# Mutations in a minibinder against a Vibrio lipid A acyltransferase

The target is the putative lipid A biosynthesis lauroyl/myristoyl acyltransferase (LABLAT, HtrB) from Vibrio.

Target sequence: MTDNHKLEKIAKRTRTFIRTPFLFKKCLASMIAPILHSTRYKIANQGLMRVFPDSQPEWRKKVSRAAAKQTLDNLMGICHLNALNFQSDDGLQQIIEHAKQGKGGVILCPHTGIYDAVTWYLNQQGVPTQTIFGAGKDGKRETENTIIEVVADELDIPFVERGNNSILGLVQSISKGNWIIFHMDLRSEGVATEFFGFETQIPATPFFIAQKLGCPAYLHHTLSSKGTQILSFTKLEPRDDLVGKARMEAEASMAMEYMEVVIRENPEQWIWHYNRWK

Starting binder sequence: MSEEEKIEFLAEEIAEFMFEYFNGNPEEFEKFFSEFFDDDGDEFLEFIPDFLKYFLFDDGDDDESNKEFYKNLYKIFKELFKEFKKFLEERKK

The two are predicted to dock like this:
Amino acid sequence: MTDNHKLEKIAKRTRTFIRTPFLFKKCLASMIAPILHSTRYKIANQGLMRVFPDSQPEWRKKVSRAAAKQTLDNLMGICHLNALNFQSDDGLQQIIEHAKQGKGGVILCPHTGIYDAVTWYLNQQGVPTQTIFGAGKDGKRETENTIIEVVADELDIPFVERGNNSILGLVQSISKGNWIIFHMDLRSEGVATEFFGFETQIPATPFFIAQKLGCPAYLHHTLSSKGTQILSFTKLEPRDDLVGKARMEAEASMAMEYMEVVIRENPEQWIWHYNRWK
Amino acid sequence: MSEEEKIEFLAEEIAEFMFEYFNGNPEEFEKFFSEFFDDDGDEFLEFIPDFLKYFLFDDGDDDESNKEFYKNLYKIFKELFKEFKKFLEERKK
Repeated sequence: MTDNHKLEKIAKRTRTFIRTPFLFKKCLASMIAPILHSTRYKIANQGLMRVFPDSQPEWRKKVSRAAAKQTLDNLMGICHLNALNFQSDDGLQQIIEHAKQGKGGVILCPHTGIYDAVTWYLNQQGVPTQTIFGAGKDGKRETENTIIEVVADELDIPFVERGNNSILGLVQSISKGNWIIFHMDLRSEGVATEFFGFETQIPATPFFIAQKLGCPAYLHHTLSSKGTQILSFTKLEPRDDLVGKARMEAEASMAMEYMEVVIRENPEQWIWHYNRWK
Repeated sequence: MSEEEKIEFLAEEIAEFMFEYFNGNPEEFEKFFSEFFDDDGDEFLEFIPDFLKYFLFDDGDDDESNKEFYKNLYKIFKELFKEFKKFLEERKK
């Protein structure tokens, strides 16, 4: 039995799932959400206690249930982006004007709402946009890579090609007028910073690129409200008064503070069940 | 209500909802079912963990909560598969 036959079945099933009616997916979300909440509540509760130390246990359970449901609704919604309504703000118009001039840039955001919808939506608005995320080639992640490739192809969501996610590849892409989406709310080696008062690290890459190229950088988030995706974009003002490491740390702090506000104000829309604090 | 009875109740409710979605047409429901599940459901159950890893848990962690989540998911989808087959057989006539 060859691994190629197994991967072909996975690809076919991924396409079938994507093409399943939206209403069926909403049913699945409602069924899976209680399982997600109950089995990973220890993780969600620890995160909620870090961010809301004075919160009551019943409130944390309520938020965890709602966040589990929202997480699955977002997963199902990415399969049906053309059935969703979108609203945006003045920041989008700034990005569109940059794109008309052939300028690329970086966009930094948390995992709220349908967090991959921004890539699709910006392309619909004439802004060439790609998502960056880790995809393995080491054989341990071949199934995931197959699923990602099907998702990208079936849903018209461009991803940065695996060979081009180095700093050089991203610089070349942005210099050609492309925009790169960075999800910055998960721990990753890079710039030392704080998240909700706890020491952590996040990728240095978008800050380095914005500094090196002088390209625009935007803070972004998506919130889901009754089937509408509400997109917000705020320019990350460069800290030109600082240089080197100090500048990266200041700009990282600004990005983290932005995401903290979004999450504190919309706790039901963040991925608490993912162990960000490990 | 026991945990098994809760699972059976949810599976039956979802099956009834899906049947209504297909306007009570057993042939259309069976076509959808066969494309989404195989005859015994085992291949679908092998697919679900990898699919959900992409969307929910791409953290590379094999912790106990991941194992419990997939165990409970497997149990519920196996019962759902059983109820879908039962519901389809009852409606073919």

All structures and binding outcomes described here are computed predictions, and none comes from an assay.

## Phe51Glu + Ile76Ser + Phe77Leu

In the starting binder, Phe51 in helix 3 rests against target Thr14, Phe17 and Ile147. In helix 4, Ile76 contacts target Met31 and Ile35, and Phe77 meets target Leu28 and Ile32.

The calculation strongly disfavors this candidate, leaving the starting design as the incumbent. No reliable bound arrangement emerges. Putting charged and polar groups against largely nonpolar surfaces is a likely cause, although the mutations cannot be judged separately.

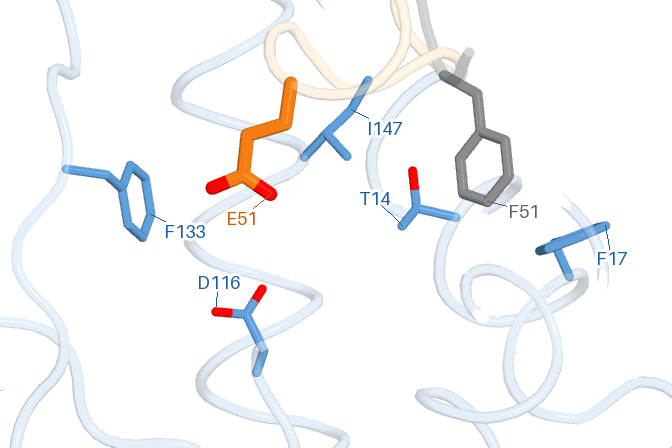
Phe51Glu is laid onto the earlier pose near target Thr14, Phe17, Asp116, Phe133 and Ile147, with the old side chain gray, the new one orange and target residues blue. Throughout, dashed lines are the polar contacts of just the one model drawn; the text counts only contacts that most of the models share.

## Phe47Gln + Asp58His + Glu68Gln

Binder loop residue Phe47 lies against target Arg13 and Thr14. Asp58 in helix 3 sits near the similarly charged target Glu144, and Glu68 in helix 4 touches target Thr39.

This candidate is disfavored and cannot be placed on the target with confidence. Losing the aromatic contact may outweigh any relief of charge repulsion.

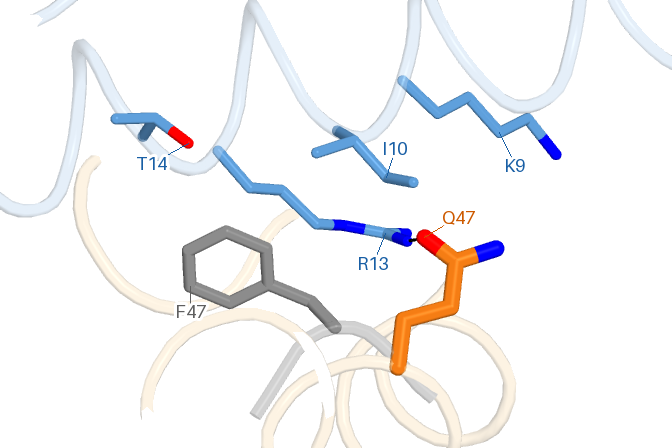
Phe47Gln is shown with target Lys9, Ile10, Arg13 and Thr14.

## Tyr54Asn + Ile76Ser

Binder Tyr54 in helix 3 covers target Ile147 and Ile148, while Ile76 meets target Met31 and Ile35.

The pair is disfavored by the calculation, and its binding geometry is uncertain. Both replacements are small and polar, so they probably cover these hydrophobic patches poorly.

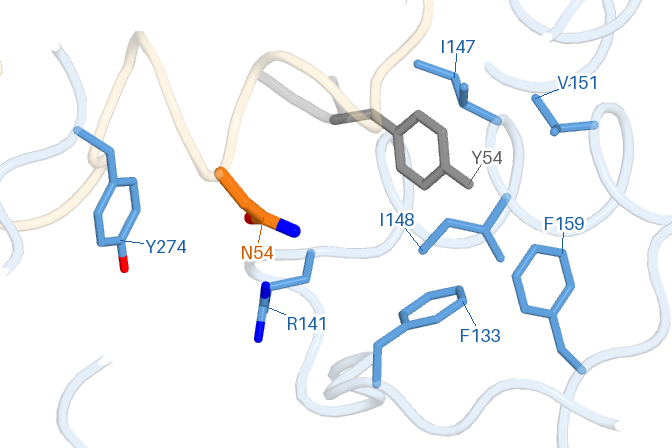
Tyr54Asn is laid onto the earlier pose among target residues including Phe133, Ile147, Ile148 and Val151.

## Asp38Val + Glu43Asp + Glu68Leu

In a binder loop, Asp38 grazes target Arg13. Nearby Glu43 forms salt bridges with target Lys9 and Arg13, and a backbone hydrogen bond with the latter. Binder Glu68 touches target Thr39.

Strongly favored by the calculation, this candidate becomes the incumbent. Val38 settles against target Lys9 and Arg13, Asp43 makes no lasting contact, and Leu68 stays on target Thr39. Binder Phe57 loses its packing against target Arg40, and binder Asp58 no longer crowds target Glu144. Leucine may suit the threonine's methyl group better than glutamate does, but no mutation is isolated. The original salt bridges appear dispensable in this combination.

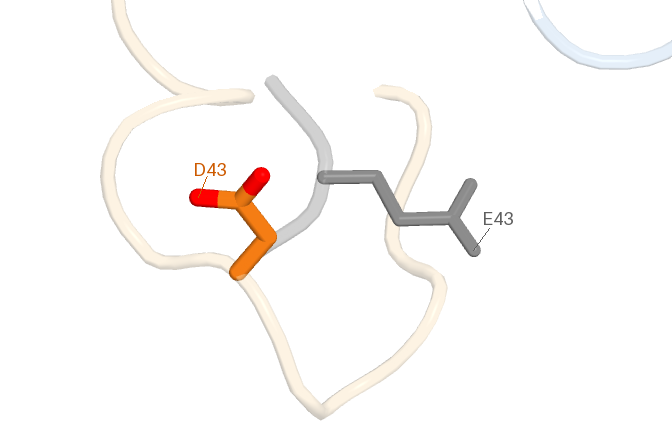
Glu43Asp is shown with the old binder laid onto the new pose and no target residue near enough to draw.

## Leu10Asn + Glu46Leu + Phe69Asn

Binder Leu10 in helix 1 contacts target Met31, and loop residue Glu46 pairs with target Arg13. Phe69 in helix 4 sits on target Ile32, Ile35 and Leu36.

The candidate is strongly disfavored relative to the new incumbent and yields no dependable complex. Asparagine probably serves poorly at both nonpolar sites, and leucine cannot maintain the salt bridge.

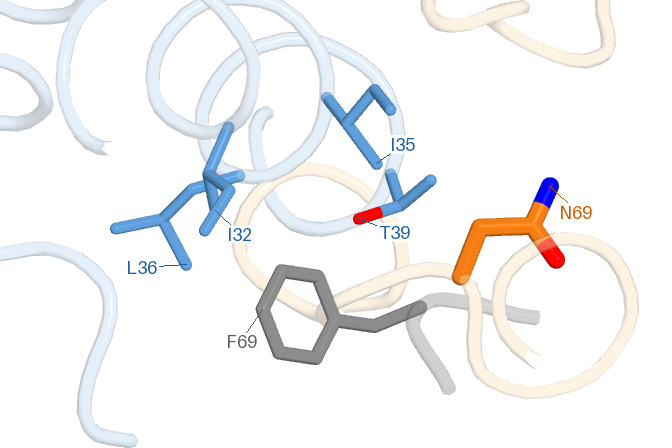
Phe69Asn is laid onto the earlier pose beside target Ile32, Ile35, Leu36 and Thr39.

## Asp50Phe + Asp62Ser + Leu80Phe

Binder Asp50 in helix 3 touches target Ile10 and Ile147 and forms a salt bridge with target Arg13. Loop residue Asp62 contacts target Ile43, and Leu80 in helix 4 skims target Leu28.

The calculation strongly disfavors the combination. Phe50 meets target Thr143 and Ile147, Phe80 reaches target Met31, and Ser62 disengages. Binder Phe51 trades target Leu75 for Ile147, while binder Met18 and Phe32 lose target Pro21 and Thr20, respectively. The added rings apparently do not compensate for the missing salt bridge and disturbed packing.

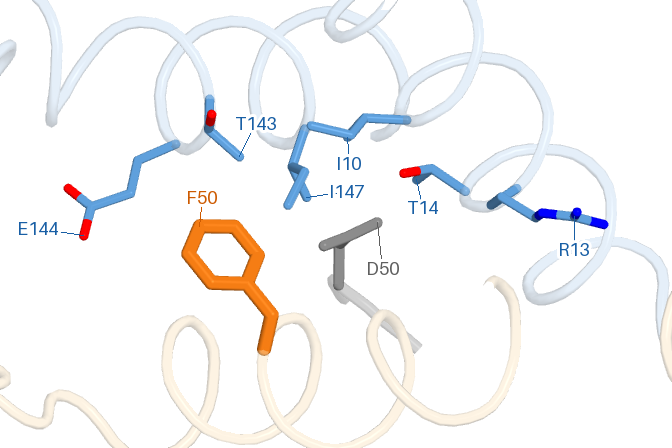
Asp50Phe is shown with target Ile10, Arg13, Thr14, Thr143, Glu144 and Ile147.

## Glu35Gln + Tyr54Met

Binder Glu35 in helix 2 rests on target Lys12 and Thr16. In the incumbent, Tyr54 contacts target Phe133, Glu144, Ile147 and Ile148.

This pair is strongly disfavored. Met54 keeps the tyrosine's partners, whereas Gln35 only brushes target Thr16. A flexible chain may fill the site less well than a ring, or the loss of negative charge near target Lys12 may matter.

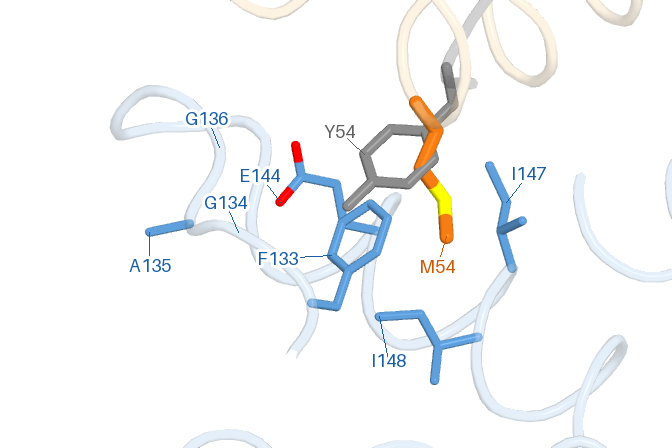
Tyr54Met is shown among target residues including Phe133, Glu144, Ile147 and Ile148.

## Asp58Gly + Leu68Lys

Binder Asp58 has no persistent partner in the incumbent, and Leu68 lies against target Thr39.

The calculation strongly disfavors this candidate and finds no convincing placement for it. Glycine may destabilize the end of helix 3, and lysine may bring unwelcome positive charge toward target Arg40.

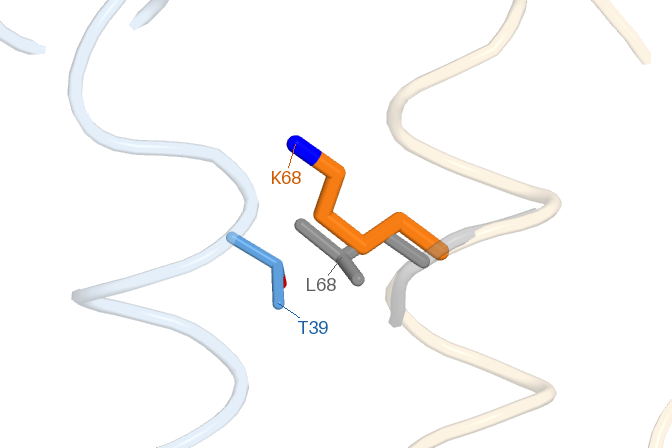
Leu68Lys is shown with target Thr39.

## Asp40Glu + Leu52Asp

Binder loop residue Asp40 forms a salt bridge with target Lys9, and Leu52 in helix 3 contacts target Phe17.

The candidate is strongly disfavored, with its position on the target unresolved. Since Asp40Glu preserves charge, a carboxylate at the nonpolar site of Leu52 is the more plausible cause.

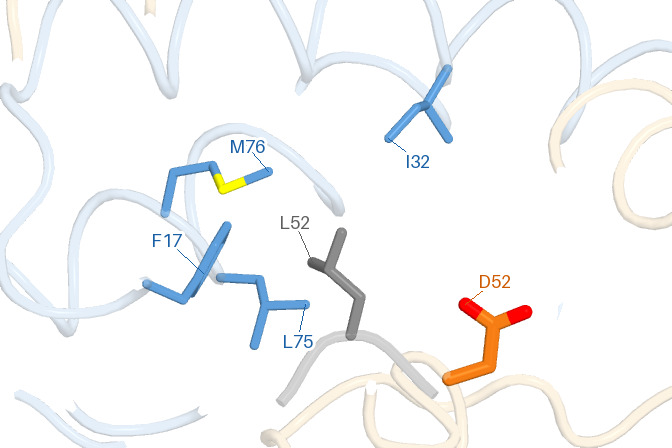
Leu52Asp is laid onto the earlier pose near target Phe17, Ile32, Leu75 and Met76.

## Pro49Glu + Leu52Phe + Phe55Ile

Binder Pro49, in the loop before helix 3, and Leu52 both touch target Phe17. Further along that helix, Phe55 contacts target Leu75 and Val151.

The calculation is essentially indifferent, so the incumbent stays. Glu49 makes no stable contact, Phe52 reaches target Ile32 and Leu72, and Ile55 retains target Leu75. Among other shifts, binder Glu46 gains a salt bridge with target Lys6. Gains and losses seem to balance, with positions 52 and 55 still hydrophobic.

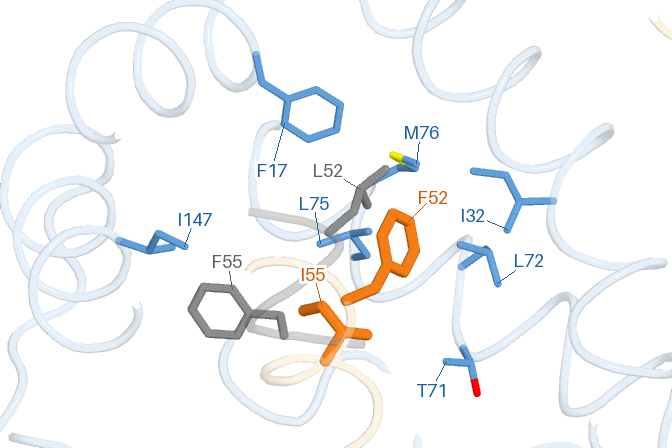
Phe55Ile and Leu52Phe are shown with target residues including Phe17, Ile32, Leu72 and Leu75.

## Ile14Thr + Asp63Glu

Binder Ile14 in helix 1 sits against target Phe24 and Cys27. Asp63 in helix 4 has no regular contact with the target.

This candidate is favored by the calculation and replaces the incumbent. Thr14 keeps the same partners, and Glu63 remains unengaged. Binder Phe17 gains target Cys27, while binder Glu35 and Ile76 lose target Thr16 and Ile35, respectively. The smaller threonine may let helix 1 settle differently, but the contacts do not clearly explain the gain.

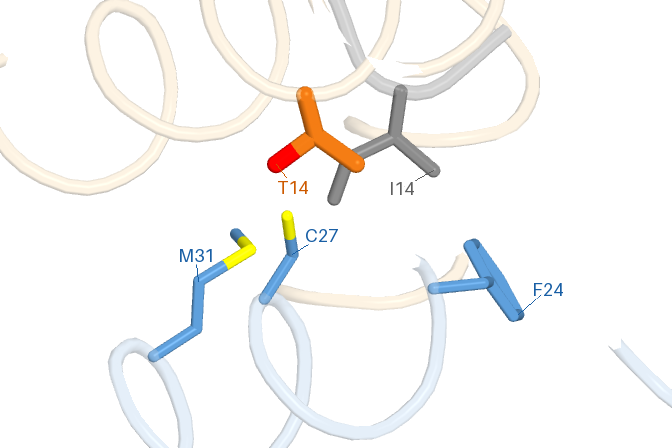
Ile14Thr is shown with target Phe24, Cys27 and Met31.

## Phe44Arg + Asp59Ile + Phe69Met

In the binder's loops, Phe44 has no consistent target partner and Asp59 only grazes target Tyr274. Binder Phe69 contacts target Ile32, Ile35 and Leu36.

The calculation favors the set, and all three mutations are carried forward. Ile59 rests against target Tyr274, Met69 spans target Ile35, Leu36 and Thr39, and Arg44 remains without a partner. Binder Phe36 regains target Phe17. Better nonpolar packing plausibly outweighs the return of binder Asp58 to the vicinity of target Glu144, though each mutation's share is unknown.

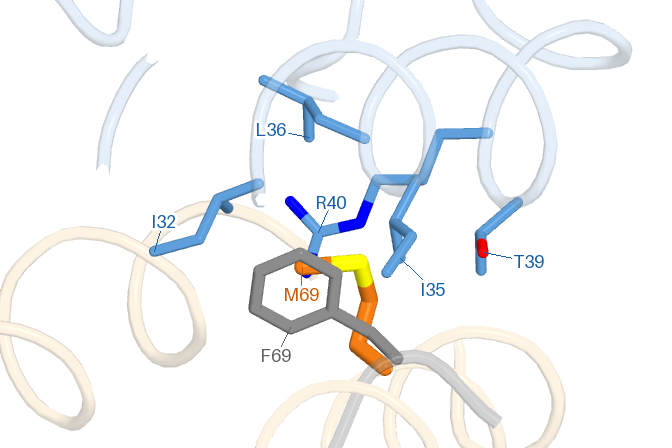
Phe69Met is shown with target Ile32, Ile35, Leu36, Thr39 and Arg40.

## Asp50Glu + Phe57Leu + Phe84Tyr

Binder Asp50 pairs with target Arg13 and touches target Ile10 and Ile147. Phe57 in helix 3 brushes target Arg40, and Phe84 in helix 4 contacts target Phe24.

The candidate is strongly disfavored. Glu50 preserves the salt bridge and packing, and Leu57 stays marginal, but Tyr84 loses its contact. Binder Met18 and Phe32 also lose target Leu23 and Pro21, respectively. Loosening around this hydrophobic patch may cost more than new backbone hydrogen bonds from binder Glu46 and Ile48 to target Arg13 supply.

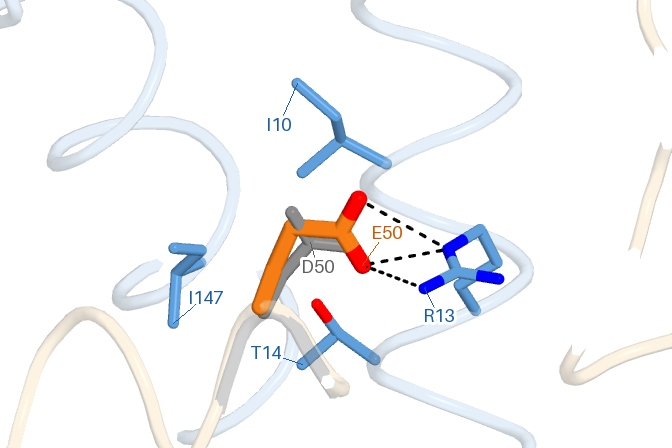
Asp50Glu is shown with target Ile10, Arg13, Thr14 and Ile147.

## Phe36Leu + Phe51Pro + Leu52Tyr

Binder Phe36 in helix 2 covers target Phe17, Thr20 and Phe24. Binder Phe51 lies among target Phe17, Ile78, Cys79 and Val151, and its neighbor Leu52 also touches target Phe17.

The calculation strongly disfavors these mutations. Leu36 keeps only target Phe24, Pro51 scarcely reaches target Leu75 and Ile147, and Tyr52 shifts to target Ile32, Leu72 and Leu75. Contacts along binder helices 1 and 2 also rearrange. Lost aromatic packing is a likely cause, and proline may distort helix 3.

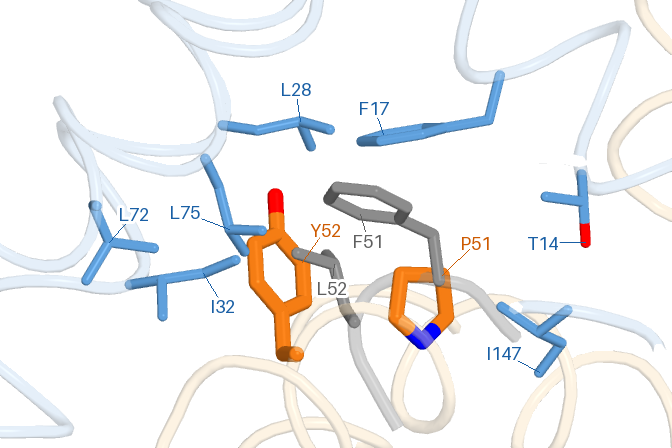
Phe51Pro and Leu52Tyr are shown with target residues including Phe17, Ile32, Leu72, Leu75 and Ile147.

## The resulting design and what the predictions favor

The best design carries Ile14Thr + Asp38Val + Glu43Asp + Phe44Arg + Asp59Ile + Asp63Glu + Glu68Leu + Phe69Met. It is strongly favored over the start, and its interface is predicted with confidence.

Final binder sequence: MSEEEKIEFLAEETAEFMFEYFNGNPEEFEKFFSEFFVDDGDDRLEFIPDFLKYFLFDIGDDEESNKLMYKNLYKIFKELFKEFKKFLEERKK

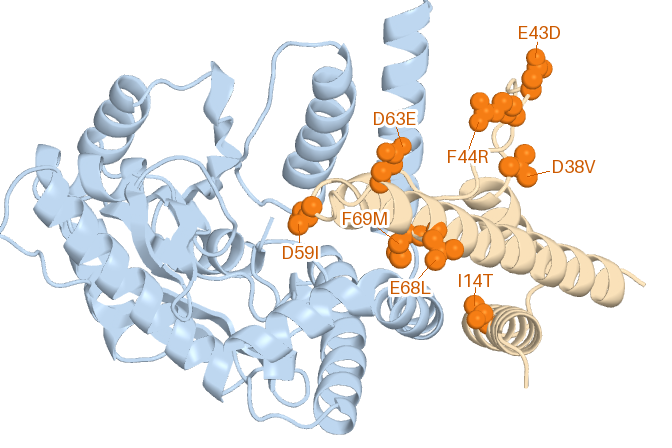
The final complex is shown with the target pale blue, the binder pale orange and side chains that differ from the start as orange spheres.

The predictions favor broad hydrophobic coverage, although preferences at single positions are inferred from grouped mutations. Binder Phe36, Phe51 and Leu52 surround target Phe17, binder Tyr54 covers target Ile147 and Ile148, and binder Phe55 meets target Leu75. Binder Met18, Tyr21, Phe32 and Phe84 cover the target patch from Thr20 to Phe24. Nonpolar residues at binder positions 68, 69, 73, 76 and 77 follow the target helix from Leu28 to Thr39, and binder Ile59 adds target Tyr274. Polar contacts complete the interface: binder Asp39 and Asp50 pair with target Arg13, and binder Asn66 hydrogen-bonds to target Arg40.

The calculation accommodates threonine at binder position 14, methionine at 69, and phenylalanine at 52 alongside isoleucine at 55. It disfavors candidates that put charged or small polar residues at 51, 52, 69 or 76, remove the rings at 36, 51 or 54, or replace Asp50. Even conservative substitutions call for caution when they loosen the modelled packing around target Pro21, Leu23 and Phe24.